# Shaping a minibinder against ureidoglycolate lyase

An arginine in a loop of ureidoglycolate lyase, an enzyme from Pseudomonadota, offers a binder several kinds of chemistry at once: a positive charge, a long aliphatic stem and a backbone available for hydrogen bonding. The rest of the site also lies mostly in loops, where nonpolar side chains mix with polar ones.

Target sequence: MNQRIALLIEPLEPSRFAPFGDVIEAAQARTVFSINTGTAQRFHDLAHIDTAQHGGRTVLSIFRAQPRRFPFAIDVIERHPLGSQAFYPLSGQPYLVIVSESPTHVPRAFAARADQGVNFHPGTWHHALIALNIECDFLVIDRDGGDENCDEARLSEAFVLLSPDAPAHSGSPR

Starting minibinder, 64 residues: EERYAILMIPLKEYEEAKEFLKKNGFKAIAQVFPEVGFVLLGFKEEEEQLKFLEEFQEYLERKQ

A model of the two together, with the target as the first chain:
Amino acid sequence: MNQRIALLIEPLEPSRFAPFGDVIEAAQARTVFSINTGTAQRFHDLAHIDTAQHGGRTVLSIFRAQPRRFPFAIDVIERHPLGSQAFYPLSGQPYLVIVSESPTHVPRAFAARADQGVNFHPGTWHHALIALNIECDFLVIDRDGGDENCDEARLSEAFVLLSPDAPAHSGSPR
Amino acid sequence: EERYAILMIPLKEYEEAKEFLKKNGFKAIAQVFPEVGFVLLGFKEEEEQLKFLEEFQEYLERKQ
């Protein structure tokens, strides 16, 4: 097949994203504490970080992404089966999050606001975050275990982001 | 296949952005995503995208 299929863009919302991971957003916290004698709030427990499997340790990193040009082809995805991987935006910009249930499913694309991060479950298939407007930095929290923790796969069909001439694919569940 | 440098802006800014593009001679294609509340503006040249970003942000700041 030579024709590319444009991915629908969905809002990043916890109910839509739940099969893939957590949405890190203060407004979505189930528990909020008033702390420090009322001078601060804690938006509690926004993500389940899982980095200890097989002797892993938690590491913090910065992911610096260059903005992409479009249409942008989504052709290779990856996963980290031994740990979760969290990203929180640091540059005040929106970005795109691409995930899939498997290499043979239609990937889903989410538009994330500048106040939303994500935490991929261990083993969630995803593409690298897509910066749009300018260079974007992300705080990353994930696993270092010294062992193999990255599977790559090629998608079964050709998908593109933001192609005005490509037929839309209606594969998003709703 | 034409490729674009894009800018994602809030949907509420789109009417002003559209008028600003026209008045200041910028050329962009637009794709509106109402469900997500954004508009994507596509520029053929990265220089034009960056120039628009700077000038439109400055314009919006002066309105306040």
């Amino acid at each position: 097949m030579n024709q590319r299929i444009a991915l629908l863009i969905e809002p990043l919302e916890p109910s839509r994203f739940a099969p893939f991971g957590d949405v890190i957003e203060a407004a979505q916290a189930r528990t909020v504490f008033s702390i420090n004698t009322g001078t601060a709030q804690r938006f509690h427990d926004l993500a389940h970080i899982d980095t200890a499997q097989h002797g892993g340790r938690t590491v913090l990193s910065i992911f610096r992404a260059q903005p992409r040009r479009f249409p942008f082809a989504i052709d290779v995805i990856e996963r980290h089966p031994l740990g979760s991987q969290a990203f929180y935006p640091l540059s005040g910009q929106p970005y795109l999050v691409i995930v899939s249930e498997s290499p043979t499913h239609v990937p889903r694309a989410f538009a994330a606001r500048a106040d939303q991060g994500v935490n991929f479950h261990p083993g969630t298939w995803h593409h690298a975050l897509i910066a749009l407007n300018i260079e974007c930095d992300f705080l990353v929290i994930d696993r270092d275990g010294g062992d193999e923790n990255c599977d790559e796969a090629r998608l079964s069909e050709a998908f593109v982001l933001l192609s005005p001439d490509a037929p839309a694919h209606s594969g998003s569940p709703r | 296949e034409e490729r674009y440098a894009i800018l994602m802006i809030p949907l509420k800014e789109y009417e002003e952005a559209k008028e600003f593009l026209k008045k200041n001679g910028f050329k962009a294609i637009a794709q509106v995503f109402p469900e997500v509340g954004f508009v994507l503006l596509g520029f053929k040249e990265e220089e034009e995208q960056l120039k628009f970003l700077e000038e439109f942000q400055e314009y919006l700041e002066r309105k306040q």

All structures and binding effects described here are computed, and none comes from experimental measurement.

In the starting model, the binder's N-terminal loop hydrogen bonds to target Arg69 and Phe70. Its first strand runs past target Phe70, Pro94, Leu132 and Asn133, and the loop after its second strand rests on target Ile9, Glu10, Pro11 and Ala111. Each new design is made from the best design so far and compared with it, and only substitutions predicted to improve binding are carried forward.

## The N-terminal loop and first strand

The first design carries p.Arg3Glu, and predicted affinity is essentially unchanged. Binder residue 3 keeps its backbone hydrogen bond to target Arg69, and the glutamate adds a salt bridge to that arginine. Pairing charges means partly stripping them of water, which may cancel the benefit.

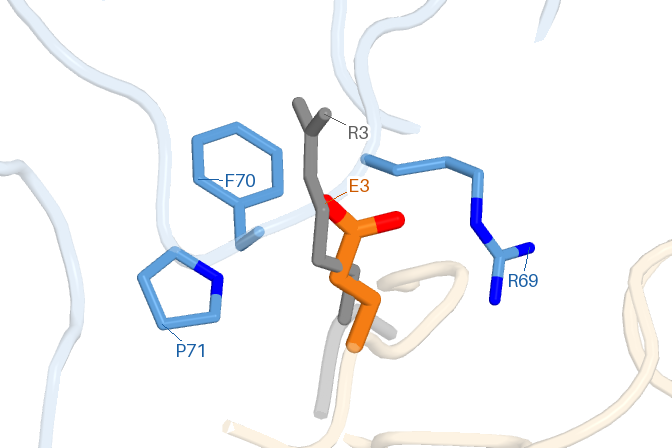
The p.Arg3Glu substitution, with the old side chain in gray, the new one in orange and target Arg69, Phe70 and Pro71 in blue. Here and below, any dashes link polar atoms that lie close in one sampled model; the description keeps to bonds found in a majority of the models.

Next door, p.Glu2Met is neither favored nor disfavored by the calculation. Glutamate and methionine both only graze target Phe70 and Pro71, so the added hydrophobic surface probably finds little to cover.

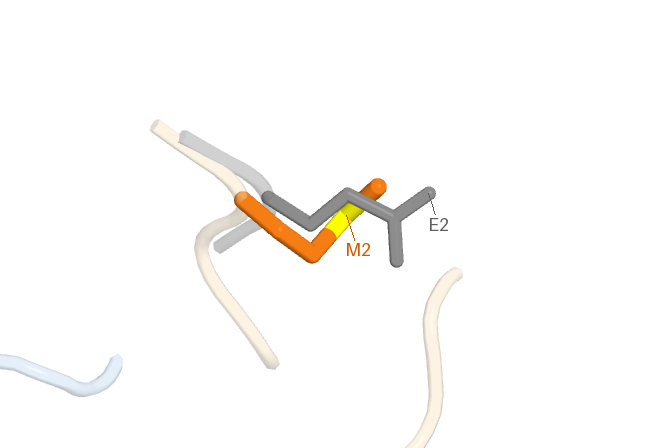
The p.Glu2Met substitution, with no target residue near enough to be drawn.

With p.Glu1Asn, predicted binding again stays level. Binder Glu1 forms a salt bridge with target Arg4, whereas asparagine has no lasting contact. An ion pair at a chain end, where motion is common, appears to contribute little.

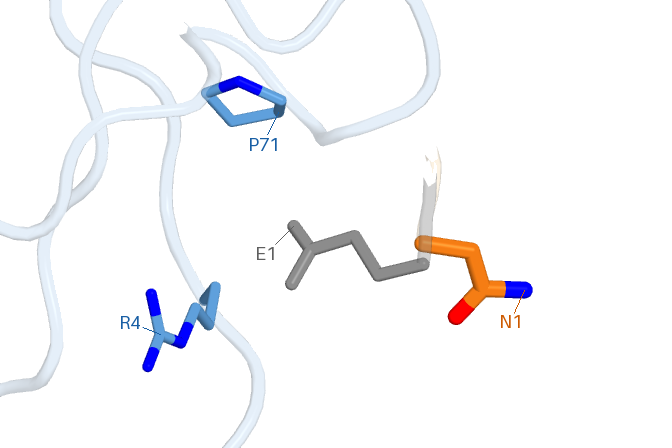
The p.Glu1Asn substitution near target Arg4 and Pro71.

In the first strand, p.Ile6Phe leaves predicted affinity about the same. Isoleucine lies against target Phe70, and the larger ring reaches target Leu162 as well. The position seems to accept either nonpolar side chain without rewarding the extra reach.

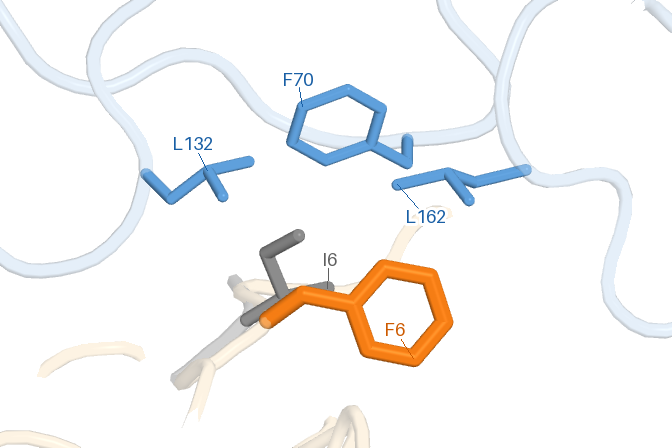
The p.Ile6Phe substitution among target Phe70, Leu132 and Leu162.

## The hairpin, second helix and adjoining strand

The substitution p.Val36Asn, in the hairpin loop joining the second and third strands, is predicted to impair binding. Valine nestles against target Ile9, Glu10, Pro11 and Ala111, but with asparagine the binder cannot be placed reliably. A polar amide plausibly suits this largely nonpolar patch poorly.

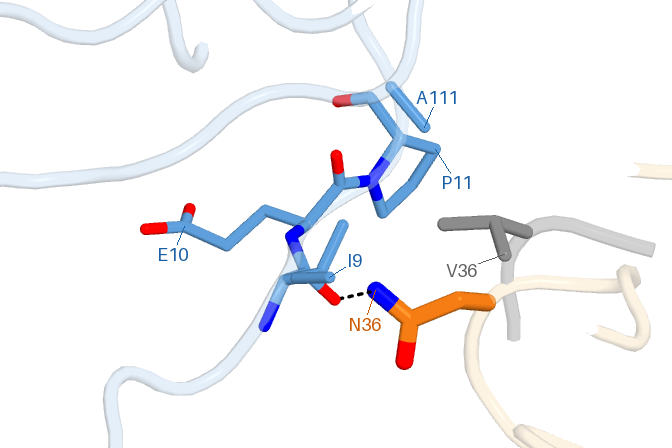
The p.Val36Asn substitution with target Ile9, Glu10, Pro11 and Ala111.

In the second helix, p.Glu46Pro is favored by the calculation. Glutamate only brushes target Arg69, whereas proline settles against it. The ring may suit the arginine's aliphatic stem, and its restricted backbone may help organize the beginning of the helix. This becomes the best design so far.

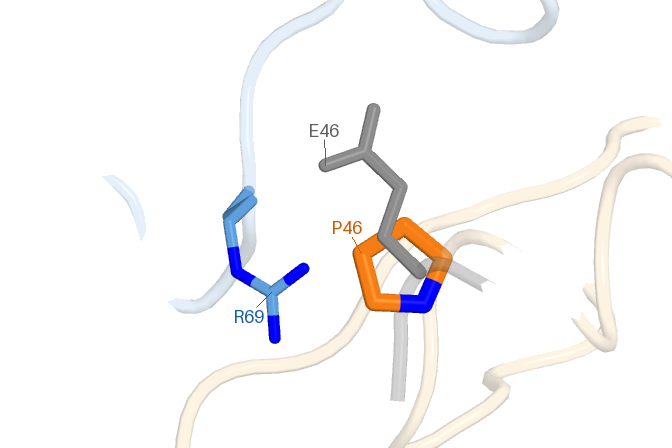
The p.Glu46Pro substitution beside target Arg69.

With p.Leu7Ala in the first strand, predicted affinity rises. Leucine rests on target Asn133 and alanine scarcely reaches it, but binder Leu53 now lies against that asparagine. The smaller side chain may make room for the helix to approach. Ala7 is carried forward with Pro46.

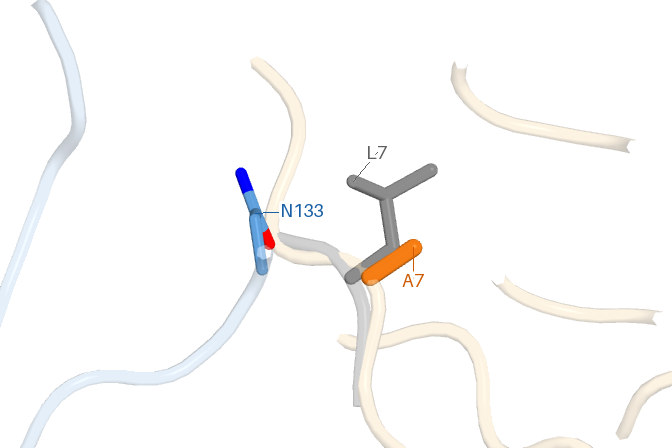
The p.Leu7Ala substitution beside target Asn133.

In the second strand, p.Ile29Met makes no appreciable difference to predicted binding. Methionine gives up isoleucine's packing against target Pro164 and Asp165. The binder also shifts, and its Arg3 gains a hydrogen bond to the backbone of target Arg69, which may offset the loss.

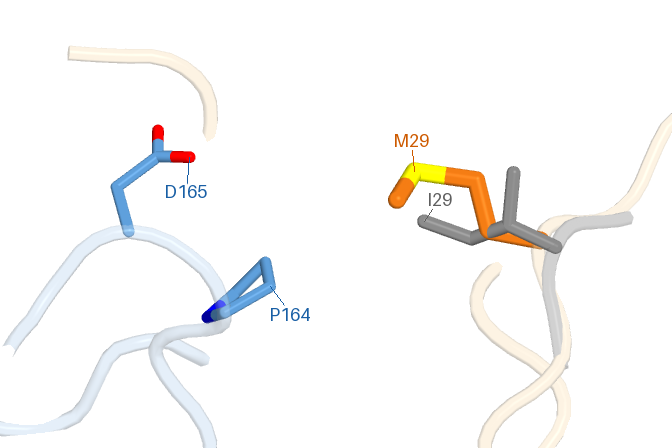
The p.Ile29Met substitution near target Pro164 and Asp165.

A design combining p.Ile29Val and p.Leu50Phe is disfavored by the calculation. Valine keeps contact with target Pro164 but loses Asp165. In the second helix, phenylalanine skims target Asn133 and Ile134 just as leucine does. Lost packing or added bulk could be responsible, and this design cannot separate them.

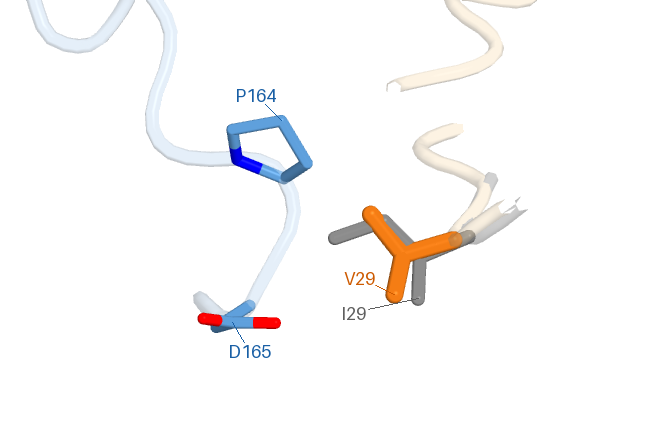
The p.Ile29Val substitution near target Pro164 and Asp165.

When p.Tyr4Ser and p.Val36Ile are made together, predicted affinity falls steeply. Beforehand, binder Tyr4 pairs its backbone with that of target Phe70 and leans on target Pro164, while binder Val36 covers target Ile9, Glu10 and Pro11. Afterward, no dependable arrangement of the complex emerges. Removing the aromatic ring, enlarging residue 36 or both may be the cause.

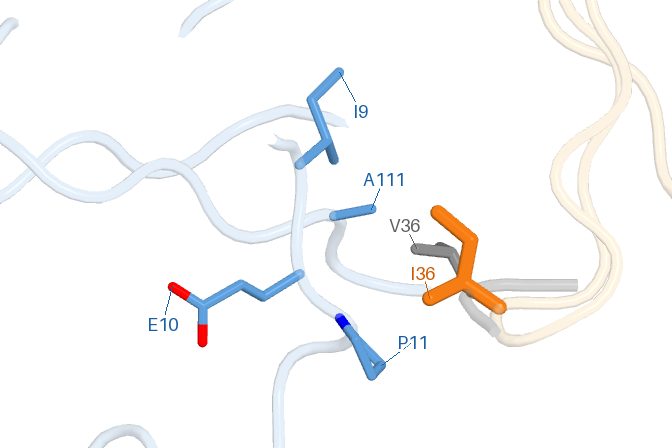
The p.Val36Ile substitution with target Ile9, Glu10, Pro11 and Ala111.

## Around target Arg69 and Asn133

The pair p.Arg3Glu and p.Gln49Lys is predicted to improve binding. Binder Glu3 retains the backbone hydrogen bond and packing with target Arg69 and adds a salt bridge, though packing against target Phe70 is lost. In the second helix, Gln49 hydrogen bonds to the backbone of target Asn133; lysine does so too, while also bonding to the backbone of target Leu132 and lying against Asn133.

Lysine's flexible chain and ammonium group are well suited to reaching backbone carbonyls. The earlier neutral result for p.Arg3Glu hints that lysine matters more, but that result comes from a different background, and p.Gln49Lys is not tested alone. Both substitutions are kept.

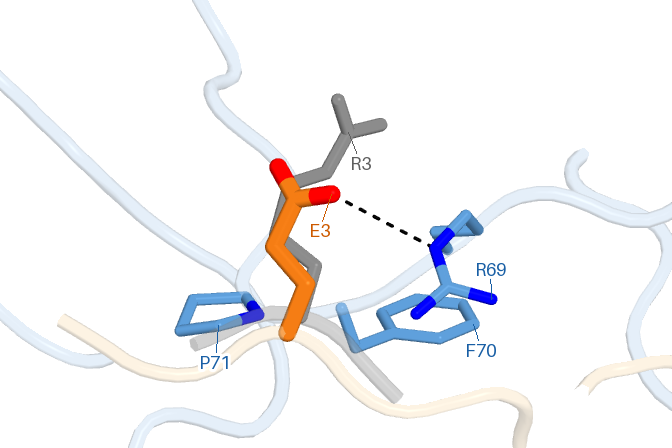
The p.Arg3Glu substitution with target Arg69, Phe70 and Pro71.

With p.Ala7Gly, predicted affinity falls. Both residues make only glancing contact with target Asn133, so the contacts offer no explanation. Glycine's greater backbone freedom may loosen the first strand.

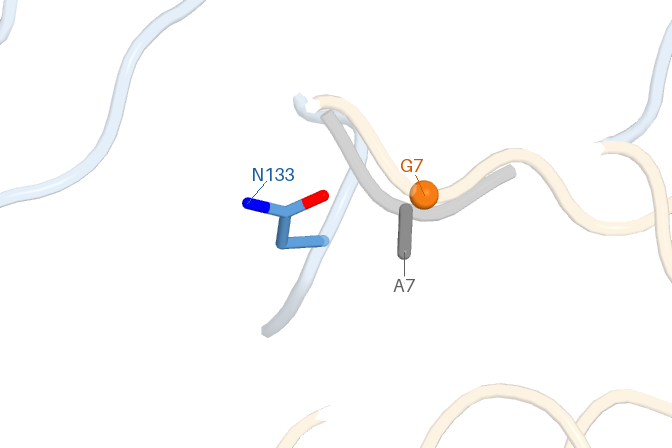
The p.Ala7Gly substitution beside target Asn133.

The helix substitution p.Pro46Leu is disfavored by the calculation. Proline sits closely against target Arg69, while leucine, like the original glutamate, hardly meets it. Nonpolar character alone thus seems insufficient, which points to proline's shape or rigidity.

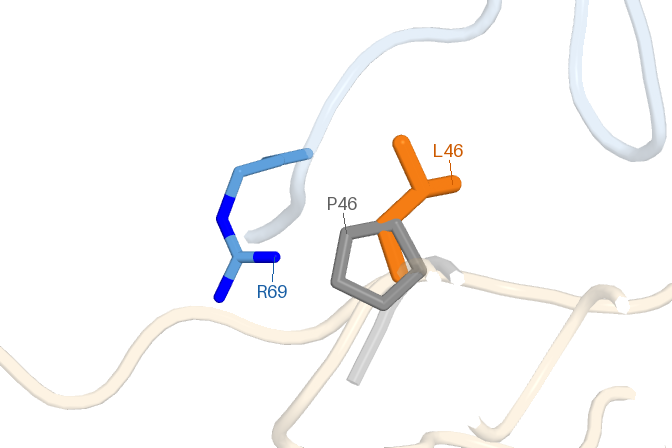
The p.Pro46Leu substitution beside target Arg69.

## The sheet and its neighbors

In the hairpin loop, p.Glu35Gln is neutral in the calculation. Binder Glu35 forms a salt bridge with target Arg16 in the starting model, but in the best design so far it merely grazes target Pro11. Glutamine lightly touches target Pro11 and Arg174, so the negative charge appears dispensable.

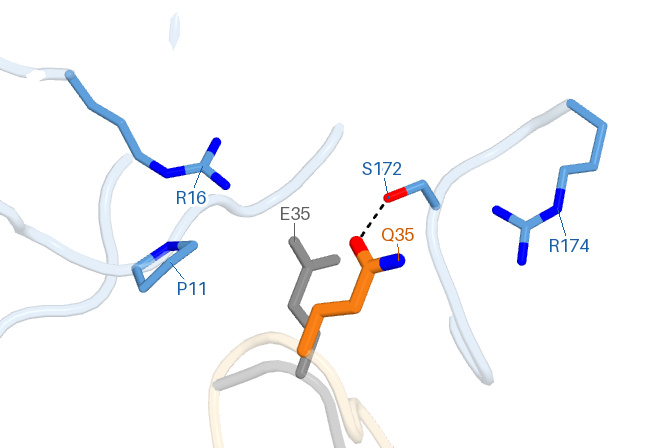
The p.Glu35Gln substitution with target Pro11, Arg16, Ser172 and Arg174.

The first-strand substitution p.Met8Leu is predicted to impair binding severely. Leucine preserves the packing against target Leu132 and the backbone hydrogen bond to target Asn133, but loses target Pro94. A gained contact between binder Phe33 and target Leu162 does not compensate. Methionine's longer, unbranched chain probably fits a space that leucine cannot fill.

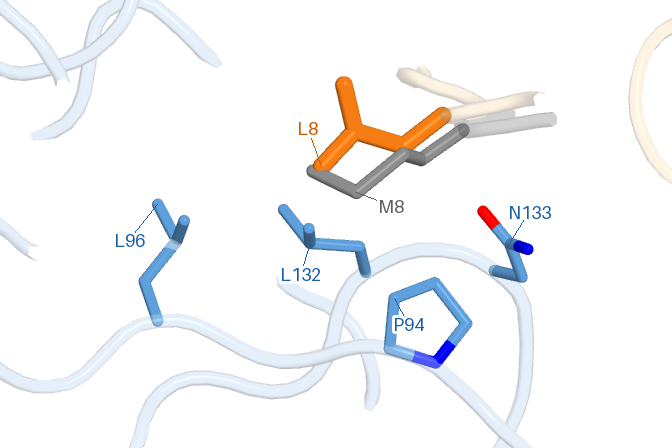
The p.Met8Leu substitution among target Pro94, Leu96, Leu132 and Asn133.

With p.Phe33Leu in the second strand, predicted affinity rises. Binder Phe33 contacts target Ile9 and Leu162 at the outset but has no persistent partner by this stage. Leucine restores packing against Ile9, perhaps because it fits there more readily than a rigid ring. Leu33 joins the best design so far.

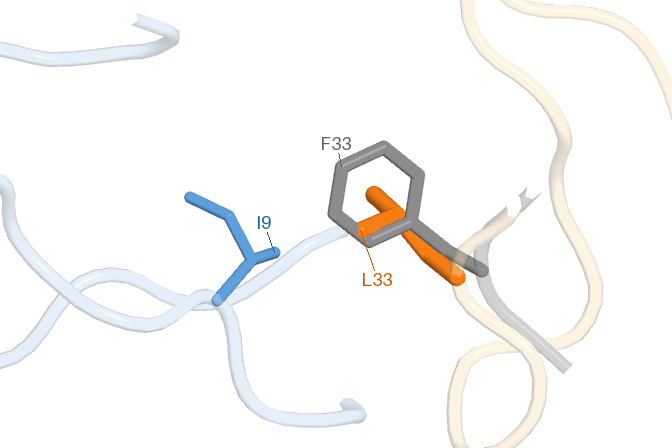
The p.Phe33Leu substitution beside target Ile9.

Back in the first strand, p.Ala7Val is strongly disfavored by the calculation. Contact with target Asn133 remains marginal, and the changes appear elsewhere: binder Glu3 stops packing against target Arg69, and binder Ile6 against target Leu162, although binder Glu1 gains a salt bridge with target Arg4. Valine usually suits strands, but here its branched side chain may disturb how the binder is seated.

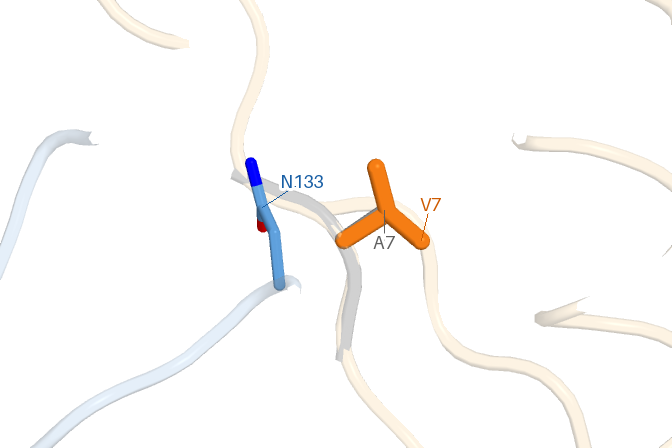
The p.Ala7Val substitution beside target Asn133.

Together, the helix substitutions p.Pro46Glu and p.Leu53Trp are predicted to impair binding. Residue 46 trades close packing against target Arg69 for faint contact with target Pro67 and Arg69. Tryptophan extends leucine's contact with target Asn133 to Gln93 and Ile134, while binder Ile6 loses target Leu162. Losing proline is a plausible cause given the earlier designs, but tryptophan's own effect is unresolved.

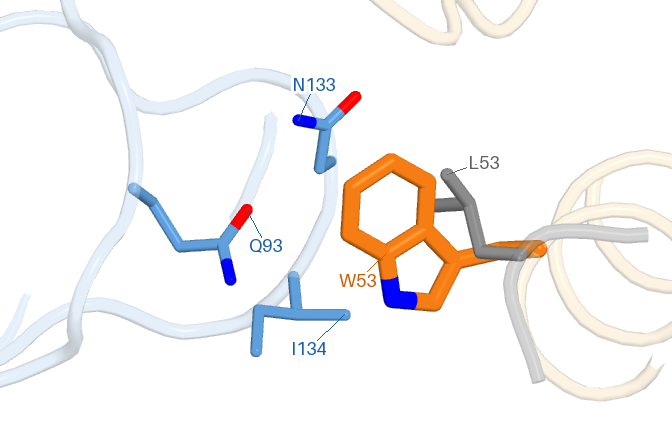
The p.Leu53Trp substitution with target Gln93, Asn133 and Ile134.

After p.Val36Ala in the hairpin loop, predicted affinity holds roughly steady. Of valine's contacts with target Ile9, Glu10, Pro11 and Ala111, alanine keeps only Pro11. Binder Met8 gains packing against target Leu96 and Ala111, which may make up the difference. Valine stays.

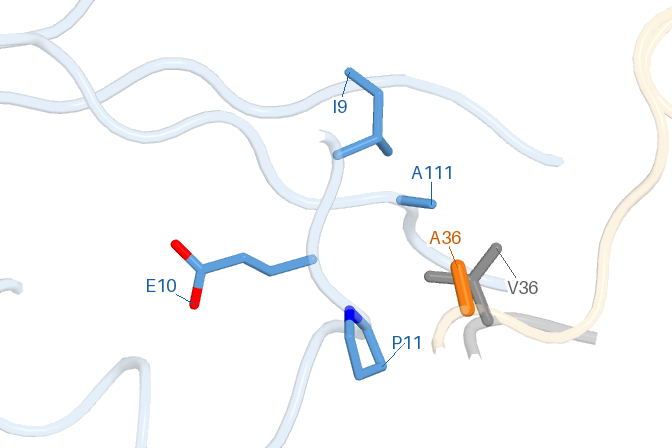
The p.Val36Ala substitution with target Ile9, Glu10, Pro11 and Ala111.

## The whole interface

The best design overall carries p.Arg3Glu, p.Leu7Ala, p.Phe33Leu, p.Glu46Pro and p.Gln49Lys. The calculation favors it by a wide margin over the starting design, and its interface is modelled with confidence.

Final sequence: EEEYAIAMIPLKEYEEAKEFLKKNGFKAIAQVLPEVGFVLLGFKEPEEKLKFLEEFQEYLERKQ

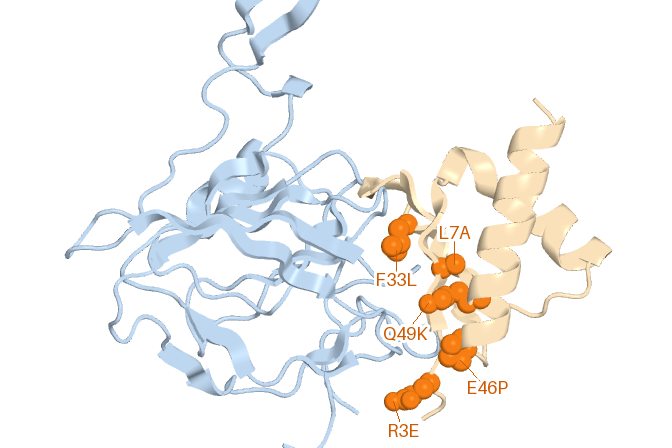
The final complex, with the target in pale blue, the binder in pale orange and side chains that differ from the start as orange spheres.

At the target's Arg69 and Phe70 loop, the predictions favor backbone hydrogen bonds from binder residues 3, 4 and 44, a large nonpolar side chain at position 6, and proline at 46 against the arginine. Around target Leu132 and Asn133, they favor methionine at binder position 8, which also reaches target Pro94, and alanine at 7, with Leu53 resting on the asparagine. Binder Lys49, bonded to the target backbone, is favored in combination with Glu3.

The target patch from Ile9 to Pro11 is predicted to prefer modest aliphatic side chains: leucine at binder position 33, and valine or alanine at 36. The modelled interface is completed by binder Tyr4 against target Pro164, binder Phe38 against target Pro94, Ala111 and Arg113, and binder Leu40 against target Leu162.

The predictions argue against glycine, leucine and especially valine at binder position 7, leucine at 8, asparagine at 36, and leucine or glutamate at 46. They also disfavor Ser4 with Ile36 and Val29 with Phe50, each tested only as a pair. Removing the charge at binder position 1, 2 or 35 changes little, suggesting that close fit matters more to this target than peripheral charge.